The target is an AraC family transcriptional regulator: MARLADKQRNNVAPSNSYIKKALTFIHQHYDCDIQVKDIASILNLHPGYFHRIFKQHIGCTVMEYLSSVRMDKAKMLLSDTDISISDVPDYVGINSTQYFSALFKKHTLETPLLYRRKHQTIRNTIPRDDVIIENSSYNFTPF

The starting antibody Fv, with heavy chain (HC) and light chain (LC) each numbered sequentially: VH: QVQLQQSGTELKKPGASVKISCKATGYTITEDDMEWIKQRPGHGLEWIGEIFPEDGVTNYNENFKGKATFTANTSSNTVYMQLSSLTSEDSAVYYCARDYNGIYFDYWGQGTLVTVSA VL: DIVMTQSQKFMSTSVGDRVSVTCKASQNVNNSVAWYQEKPGQSPKTLIYSASKRASGVPDRFTGSASGTDFTLTITNVQSEDLAEYFCQQLSGPTITFGGGTKLEIK

Here is the predicted structure of the unmutated complex.
Amino acid sequence: MARLADKQRNNVAPSNSYIKKALTFIHQHYDCDIQVKDIASILNLHPGYFHRIFKQHIGCTVMEYLSSVRMDKAKMLLSDTDISISDVPDYVGINSTQYFSALFKKHTLETPLLYRRKHQTIRNTIPRDDVIIENSSYNFTPF
Amino acid sequence: QVQLQQSGTELKKPGASVKISCKATGYTITEDDMEWIKQRPGHGLEWIGEIFPEDGVTNYNENFKGKATFTANTSSNTVYMQLSSLTSEDSAVYYCARDYNGIYFDYWGQGTLVTVSA
Amino acid sequence: DIVMTQSQKFMSTSVGDRVSVTCKASQNVNNSVAWYQEKPGQSPKTLIYSASKRASGVPDRFTGSASGTDFTLTITNVQSEDLAEYFCQQLSGPTITFGGGTKLEIK
């Protein structure tokens, strides 16, 4: 079988297959410490080559894509659960609460706290109006 | 306006090394990858390799492993290539080029002439 | 490594003519092919990417096409400023490779 003879697994025909496998891996393991070299190793590809074909097909880097997946999952945790905001970074594979907050705000234009208050799909049991006068509606500030 | 400005002409003796700089303006080097290309008369264009300044990952043409080393300094927005153990076969024009998403090299430096002679 | 072969090293043409520069890849490159123009004393400039797409600012008279592993750069209504060397390039494999070049002379 020709696969065993190929160094770097650089066959042109399977490029889309490598990308599909990489995306699947990222979506299944986003909560782990993943680097480009880890995914490249699973695909039996050189990290630099993998980086280039990933950008070629996806339009962004592996790490940018991973961050986007993590932020999408963070949104779901903030809107659909009561997991403490301070615990959300760990659930999405980010070690630093400060870094998580900055990244989240960069991606959503809202702090994690503001995002939860505006988008939570479960009922707040104790309404807070940090930015609105106590009354009233769940989830929104008028700003 | 994207521009890649390379360091100037180098005259070197065999066995020396040289470090060529490629300073980017008009974009941040962590946004796109940087490629290095060698051109000798009669040998056409030869790809040396690439660096991904975002995380420092490199990919070298096998013919240049041990010869070329890429580095980046993101604070100066500059990529470097060092060539070691120079021989007369290293005499060439060297280009840096920005790789737009792995699709093509959209901006090229002006080239750096390296001449190796006793 | 994927070999890009430009079998014609020299071509001669006249202003107003149509000329085609050819390039053959040694294997499938998924149309990850670019064409470059290098004028005397200047750095290379991209004309075509993804086998058939024109880079920004490139005149309509430059077109790229592909059939399997055969790639063609066509120049219609050739102008005197088209005097240059033309290179194909593949970006599909682990090692990026260039064709040997085709020098276009304008009579």
């Amino acid at each position: 079988m020709a696969r065993l003879a190929d160094k770097q697994r650089n066959n042109v025909a399977p490029s889309n297959s490598y990308i599909k496998k990489a995306l699947t891996f990222i979506h299944q393991h986003y909560d782990c410490d993943i680097q480009v070299k880890d995914i490249a190793s699973i695909l039996n590809l050189h990290p630099g080559y993998f980086h280039r074909i990933f950008k070629q097909h996806i339009g962004c880097t592996v790490m940018e894509y991973l961050s986007s997946v993590r932020m999408d999952k963070a949104k779901m945790l903030l809107s659909d659960t009561d997991i403490s905001i301070s615990d959300v970074p760990d659930y999405v594979g980010i070690n630093s609460t400060q870094y998580f907050s900055a990244l989240f705000k960069k991606h959503t234009l809202e702090t994690p706290l503001l995002y939860r208050r505006k988008h939570q799909t479960i009922r707040n049991t104790i309404p807070r109006d940090d930015v609105i006068i106590e009354n009233s509606s769940y989830n929104f500030t008028p700003f | 306006q994207v521009q890649l400005q390379q360091s100037g002409t180098e005259l070197k003796k065999p066995g020396a090394s040289v470090k060529i700089s490629c300073k980017a303006t008009g974009y941040t080097i962590t946004e796109d990858d940087m490629e290095w290309i060698k051109q000798r008369p009669g040998h056409g264009l030869e790809w040396i390799g690439e660096i991904f300044p975002e995380d420092g990952v490199t990919n070298y043409n096998e013919n240049f492993k041990g010869k070329a080393t890429f580095t980046a300094n993101t604070s100066s927005n500059t990529v470097y290539m060092q060539l070691s153990s120079l021989t007369s076969e290293d005499s060439a024009v060297y280009y840096c080029a920005r790789d737009y998403n792995g699709i093509y090299f959209d901006y090229w430096g002006q080239g750096t002439l390296v001449t190796v002679s006793a | 490594d994927i070999v890009m072969t430009q079998s014609q090293k020299f071509m001669s043409t006249s202003v107003g003519d149509r000329v085609s520069v050819t390039c053959k890849a040694s294997q499938n490159v998924n149309n990850s092919v670019a064409w470059y123009q290098e004028k005397p004393g200047q750095s290379p400039k991209t004309l075509i990417y993804s086998a058939s797409k024109r880079a920004s600012g490139v005149p309509d008279r430059f077109t790229g096409s592909a059939s399997g592993t055969d790639f063609t750069l066509t120049i219609t209504n050739v102008q005197s400023e088209d005097l240059a060397e033309y290179f194909c390039q593949q970006l599909s494999g682990p090692t990026i490779t260039f064709g040997g070049g085709t020098k276009l002379e304008i009579k």

All structures and binding effects described here are computed estimates, and none has been tested by experiment.

The first round changes V to I at HC position 57, in CDR-H2, where the valine rests against target P47. The mutation is predicted to stabilize the complex and enters the parent sequence. The isoleucine keeps the P47 contact and also reaches target V36, so its extra carbon probably covers more of a small nonpolar patch.

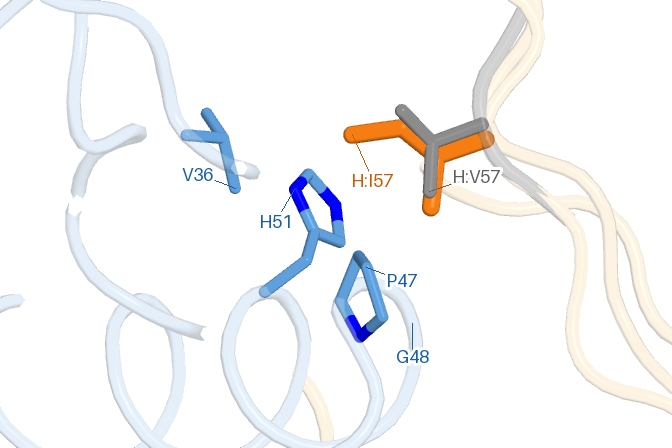
V to I at HC position 57 beside target V36, P47, G48 and H51, with the old side chain gray, the new one orange and target residues blue. The close-ups each come from a single predicted structure, whose polar contacts are dashed; the text counts only contacts that most of the models share.

Round two makes two mutations in CDR-L3: L to Y at LC position 91 and G to T at LC position 93. Both original residues hydrogen-bond to target R52 through their backbones, and LC L91 also bonds to target Q56. The variant ranks far lower and is dropped. It has no reliable modeled pose, so crowding around R52 is only a guess.

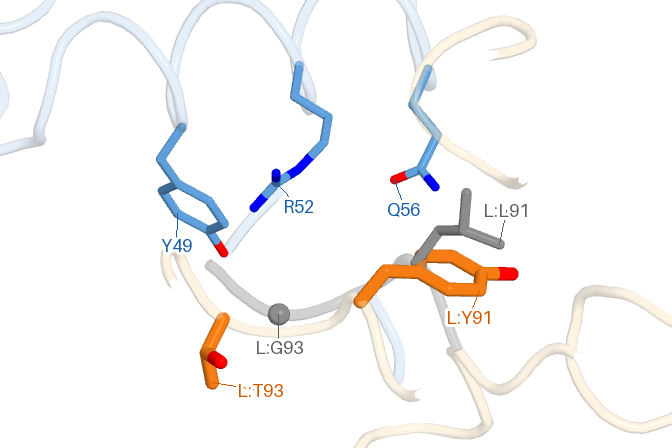
L to Y at LC position 91 and G to T at LC position 93, with target Y49, R52 and Q56.

Next, G to T at LC position 93 is paired with F to W at HC position 52, whose ring lies against target H51 and T61. This pair is predicted to be very harmful, and the parent sequence stands. The new contacts are too uncertain to read. Suspicion falls on the threonine shared with round two, although the larger tryptophan could contribute.

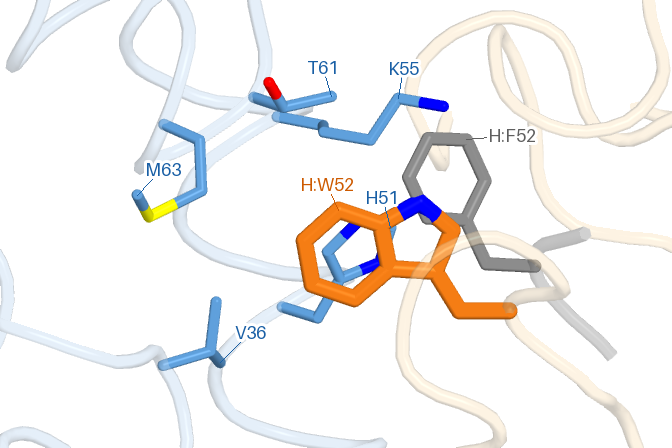
F to W at HC position 52, with target V36, H51, K55, T61 and M63.

Round four tries L to K at LC position 91 alone, replacing the leucine whose backbone bonds to target R52 and Q56. The result is expected to be a weaker binder and is not kept. Only the R52 bond survives, and the lysine places a positive charge near that arginine, making repulsion a likely cause.

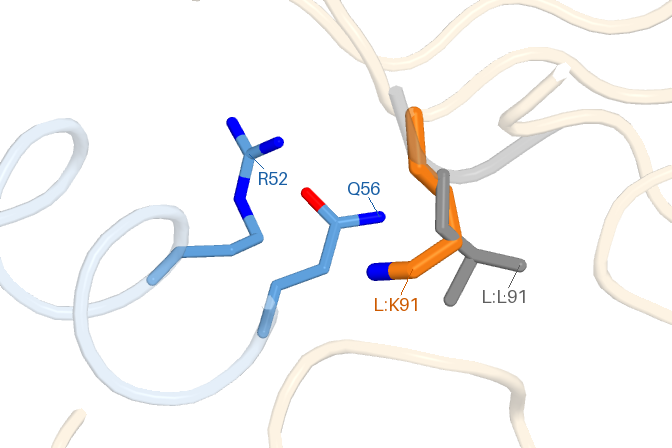
L to K at LC position 91, with target R52 and Q56.

Round five combines I to Y at HC position 103, N to D at LC position 30 and L to R at LC position 91. In the parent sequence, HC I103 has no consistent contact, LC N30 grazes target N11 and V12, and LC L91 makes its backbone bonds. The combination ranks lower and is set aside. The tyrosine lies against target Q56 and bonds to its backbone, while the aspartate brushes target A13 and P14. Like lysine, the new arginine keeps the target R52 bond but loses Q56, suggesting again that a long, positive side chain fits poorly.

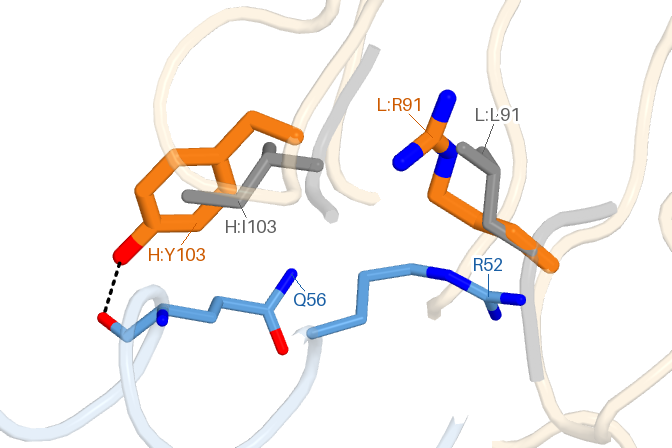
L to R at LC position 91 and I to Y at HC position 103 near target R52 and Q56, with the old binder overlaid on the new pose.

In round six, L to D at LC position 91 accompanies P to S at LC position 94. The proline sits against target Y49 and, like the leucine, bonds to target R52 through its backbone. The variant is predicted to bind much more weakly and is discarded. No dependable pose emerges. Losing the rigid proline may loosen the loop, but the aspartate's effect cannot be separated out.

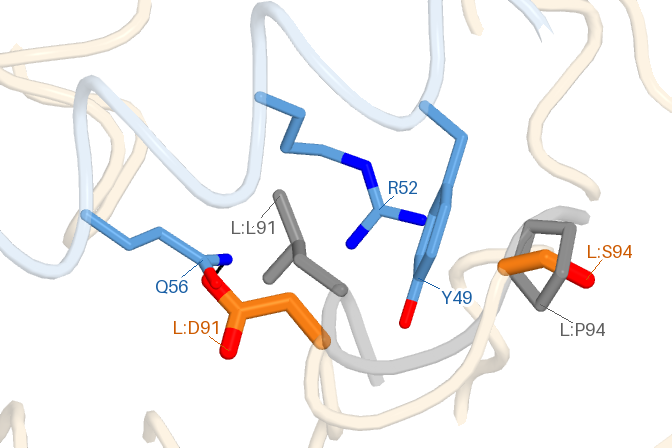
L to D at LC position 91 and P to S at LC position 94, with target Y49, R52 and Q56.

Round seven changes D to E at HC position 55, which only skims target V36 and M63, and L to A at LC position 91, the backbone partner of target R52 and Q56. Together they are predicted to be helpful, and both join the parent sequence. The longer glutamate packs against M63, and HC I57 gains contact with target H51. Alanine preserves both backbone bonds, suggesting that the leucine side chain is dispensable, though neither mutation can be credited alone.

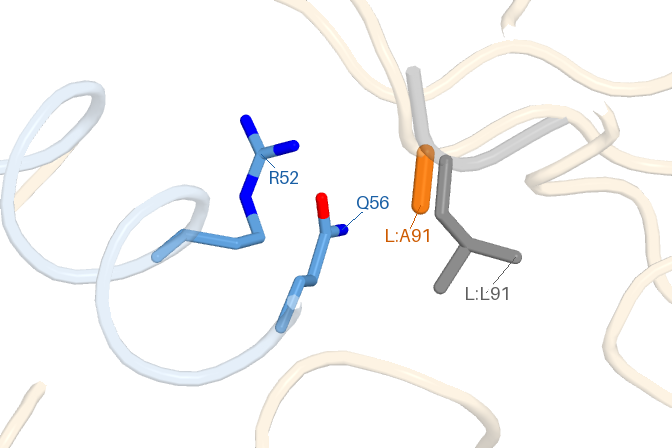
L to A at LC position 91, with target R52 and Q56.

Round eight brings G to L at HC position 102, N to L at LC position 30 and G to Y at LC position 93. The HC and LC glycines make backbone bonds to target Q56 and R52, respectively, while the asparagine now grazes target P14 and S15. The set is predicted to destabilize the complex greatly and is rejected. Its pose is uncertain, but either glycine may occupy a space too tight for a large side chain.

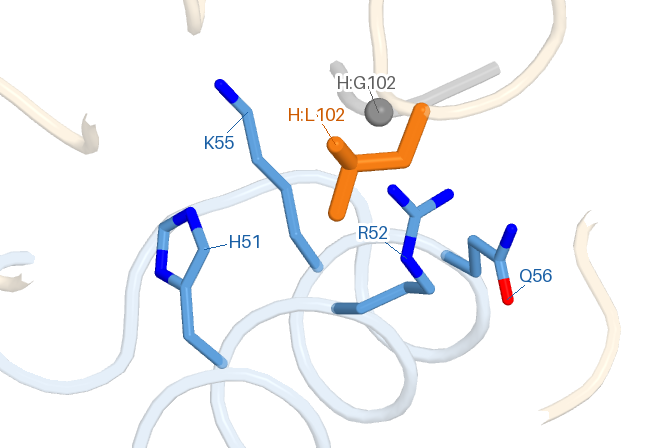
G to L at HC position 102, with target H51, R52, K55 and Q56.

Round nine changes F to Y at HC position 52, the ring touching target H51 and T61. The mutation is predicted to be harmless but no real gain, so phenylalanine stays. Tyrosine meets the same two residues, which suggests that the ring does the work and the hydroxyl adds little.

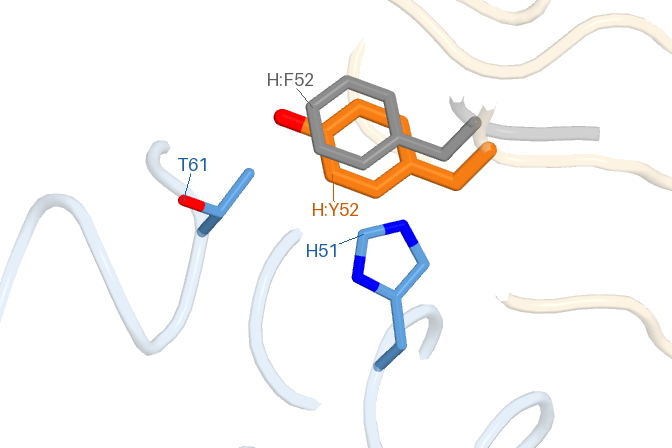
F to Y at HC position 52, with target H51 and T61.

The tenth round tests D to E at HC position 33 with P to E at LC position 94. The aspartate hydrogen-bonds to target H51 and forms a salt bridge with target K55, while the proline contacts target Y49 and R52. A much weaker binder is expected, and neither mutation is kept. Both glutamates retain those contacts, HC D32 gains a bridge to K55, and HC E55 shifts from target M63 to V36. These contacts do not explain so large a drop.

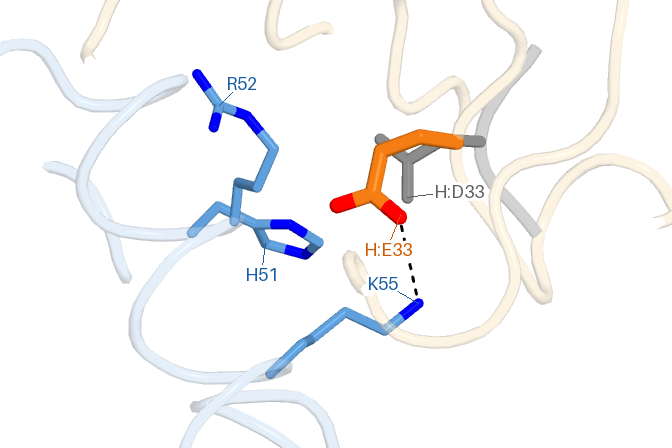
D to E at HC position 33, with target H51, R52 and K55.

Round eleven makes the same substitution twice, I to V at HC positions 57 and 103. The first isoleucine lies against target V36 and H51, and the second just reaches target Q56. This variant ranks far lower, so both isoleucines remain. HC V57 touches target P47 instead, HC V103 has no lasting contact, and neighboring HC F52 trades target T61 for G48. Poorer packing at position 57 would agree with round one, though position 103 may matter too.

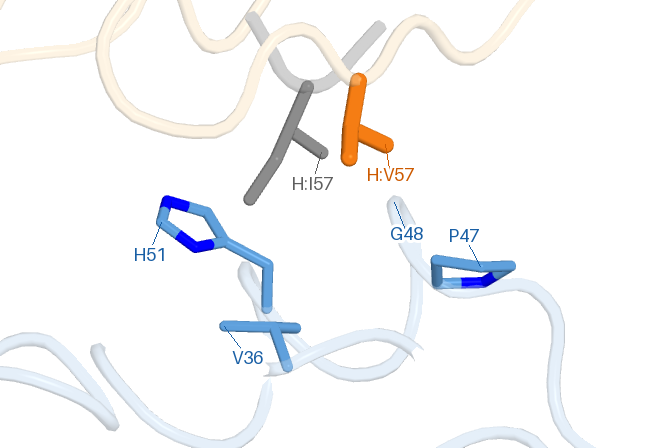
I to V at HC position 57, with target V36, P47, G48 and H51.

In round twelve, the mutations are I to Q at HC position 57, G to H at HC position 102 and P to I at LC position 94. On the target, the isoleucine touches V36 and H51, the glycine Q56, and the proline Y49 and R52. The trio is predicted to be very harmful and goes no further. With no trustworthy pose, lost nonpolar packing and altered loop shapes are both possible explanations.

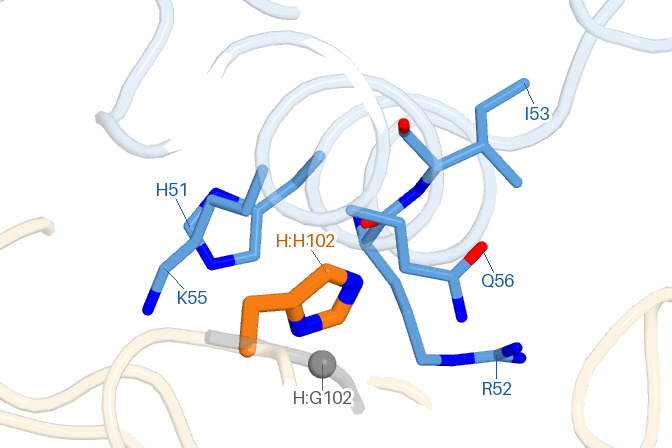
G to H at HC position 102, overlaid on the earlier design's pose, with target H51, R52, I53, K55 and Q56.

Round thirteen introduces N to W at HC position 101, A to N at LC position 91 and G to Y at LC position 93. All three original residues bond through their backbones: the asparagine to the backbone of target Q56, the alanine to target R52 and Q56, and the glycine to R52. Predicted binding is much weaker, leaving the parent sequence unchanged. The variant cannot be placed with confidence, perhaps because added bulk disrupts this close approach.

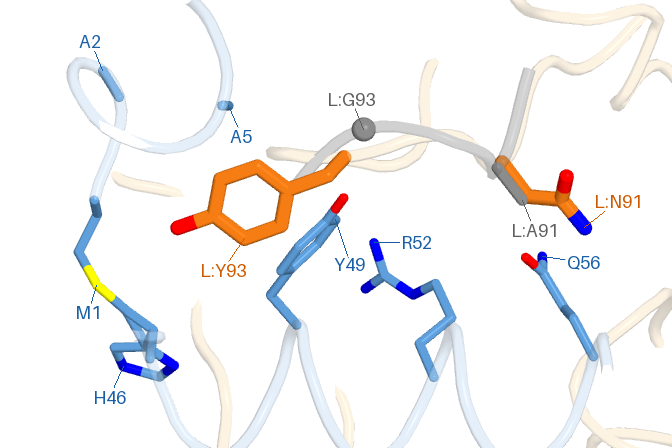
G to Y at LC position 93 and A to N at LC position 91, with target M1, A2, A5, H46, Y49, R52 and Q56.

Round fourteen pairs I to T at HC position 103, at the fringe of target Q56, with G to L at LC position 93, which bonds to target R52. The pair ranks far lower and is dropped. Again there is no reliable structure to interpret, but the result fits the pattern of earlier variants lacking LC G93.

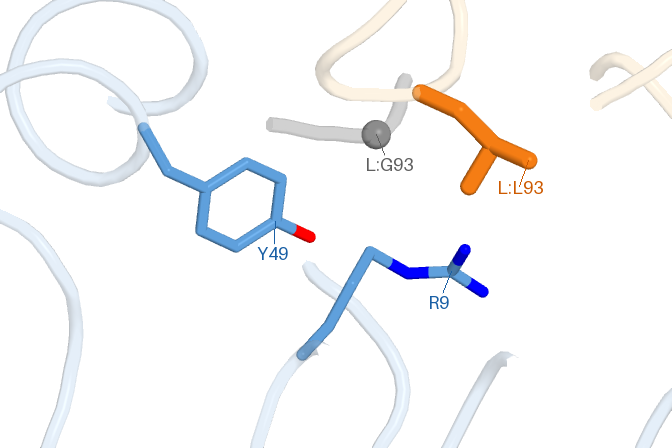
G to L at LC position 93, with target R9 and Y49.

Round fifteen changes D to H at HC position 32, G to D at HC position 56 and N to G at LC position 30. HC D32 only brushes target K55, HC G56 has no regular partner, and LC N30 skims target P14 and S15. The variant is predicted to bind more tightly and becomes the parent sequence. None of the new residues touches the target consistently, but HC D99 gains a salt bridge with K55. The benefit may therefore be indirect, and it cannot be assigned to one mutation.

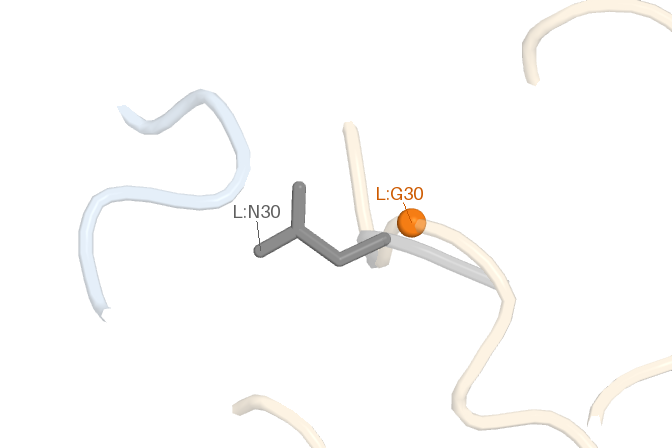
N to G at LC position 30, with the old binder overlaid on the new pose and no target residue near enough to draw.

Round sixteen combines S to I at LC position 32, which lightly touches target Q56, with G to L at LC position 93, the backbone partner of target R52. The mutations are predicted to destabilize the complex greatly and are not adopted. Both new residues keep those contacts, and HC E55 gains one with target V36, but LC S92 loses its backbone bond to target Y49. A side chain at position 93 may distort the adjacent backbone.

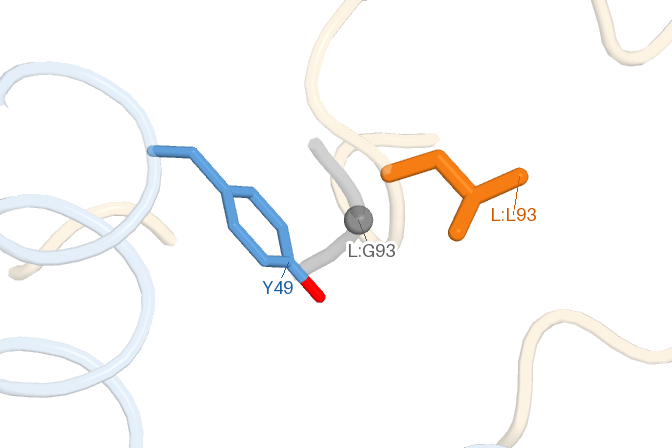
G to L at LC position 93, with target Y49.

The best design carries the mutations from rounds one, seven and fifteen, ranks far higher than the start, and has a confidently modeled interface: VH: QVQLQQSGTELKKPGASVKISCKATGYTITEHDMEWIKQRPGHGLEWIGEIFPEEDITNYNENFKGKATFTANTSSNTVYMQLSSLTSEDSAVYYCARDYNGIYFDYWGQGTLVTVSA VL: DIVMTQSQKFMSTSVGDRVSVTCKASQNVGNSVAWYQEKPGQSPKTLIYSASKRASGVPDRFTGSASGTDFTLTITNVQSEDLAEYFCQQASGPTITFGGGTKLEIK

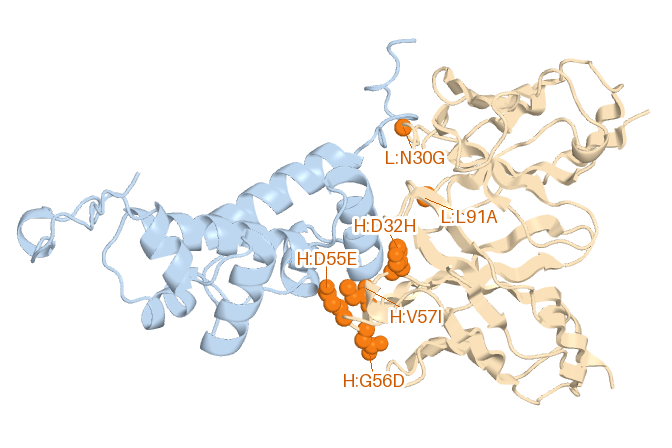
The whole final complex, with the target pale blue, the binder pale orange and side chains that differ from the start as orange spheres.

The predictions favor a binder that meets this target's positive charges with acidic side chains: HC E50 at target R52, and HC D33 and D99 at target K55. Beside these, they favor close packing from CDR-H2, with isoleucine at HC position 57 against target V36 and H51, and phenylalanine or tyrosine at HC position 52 against target H51 and T61. HC E55 extends this surface to target M63, and HC N59 to target H46 and G48.

Much of the remaining modeled interface uses the binder's backbone. HC N101 and G102 bond to target Q56, while LC positions 91 to 94 engage target Y49, R52 and Q56, with LC I96 resting against R52. The predictions favor alanine or leucine at LC position 91 and disfavor positive charge there. They also favor keeping LC G93, LC P94 and HC G102. Every variant replacing one of these ranks far lower, although each also carries other mutations.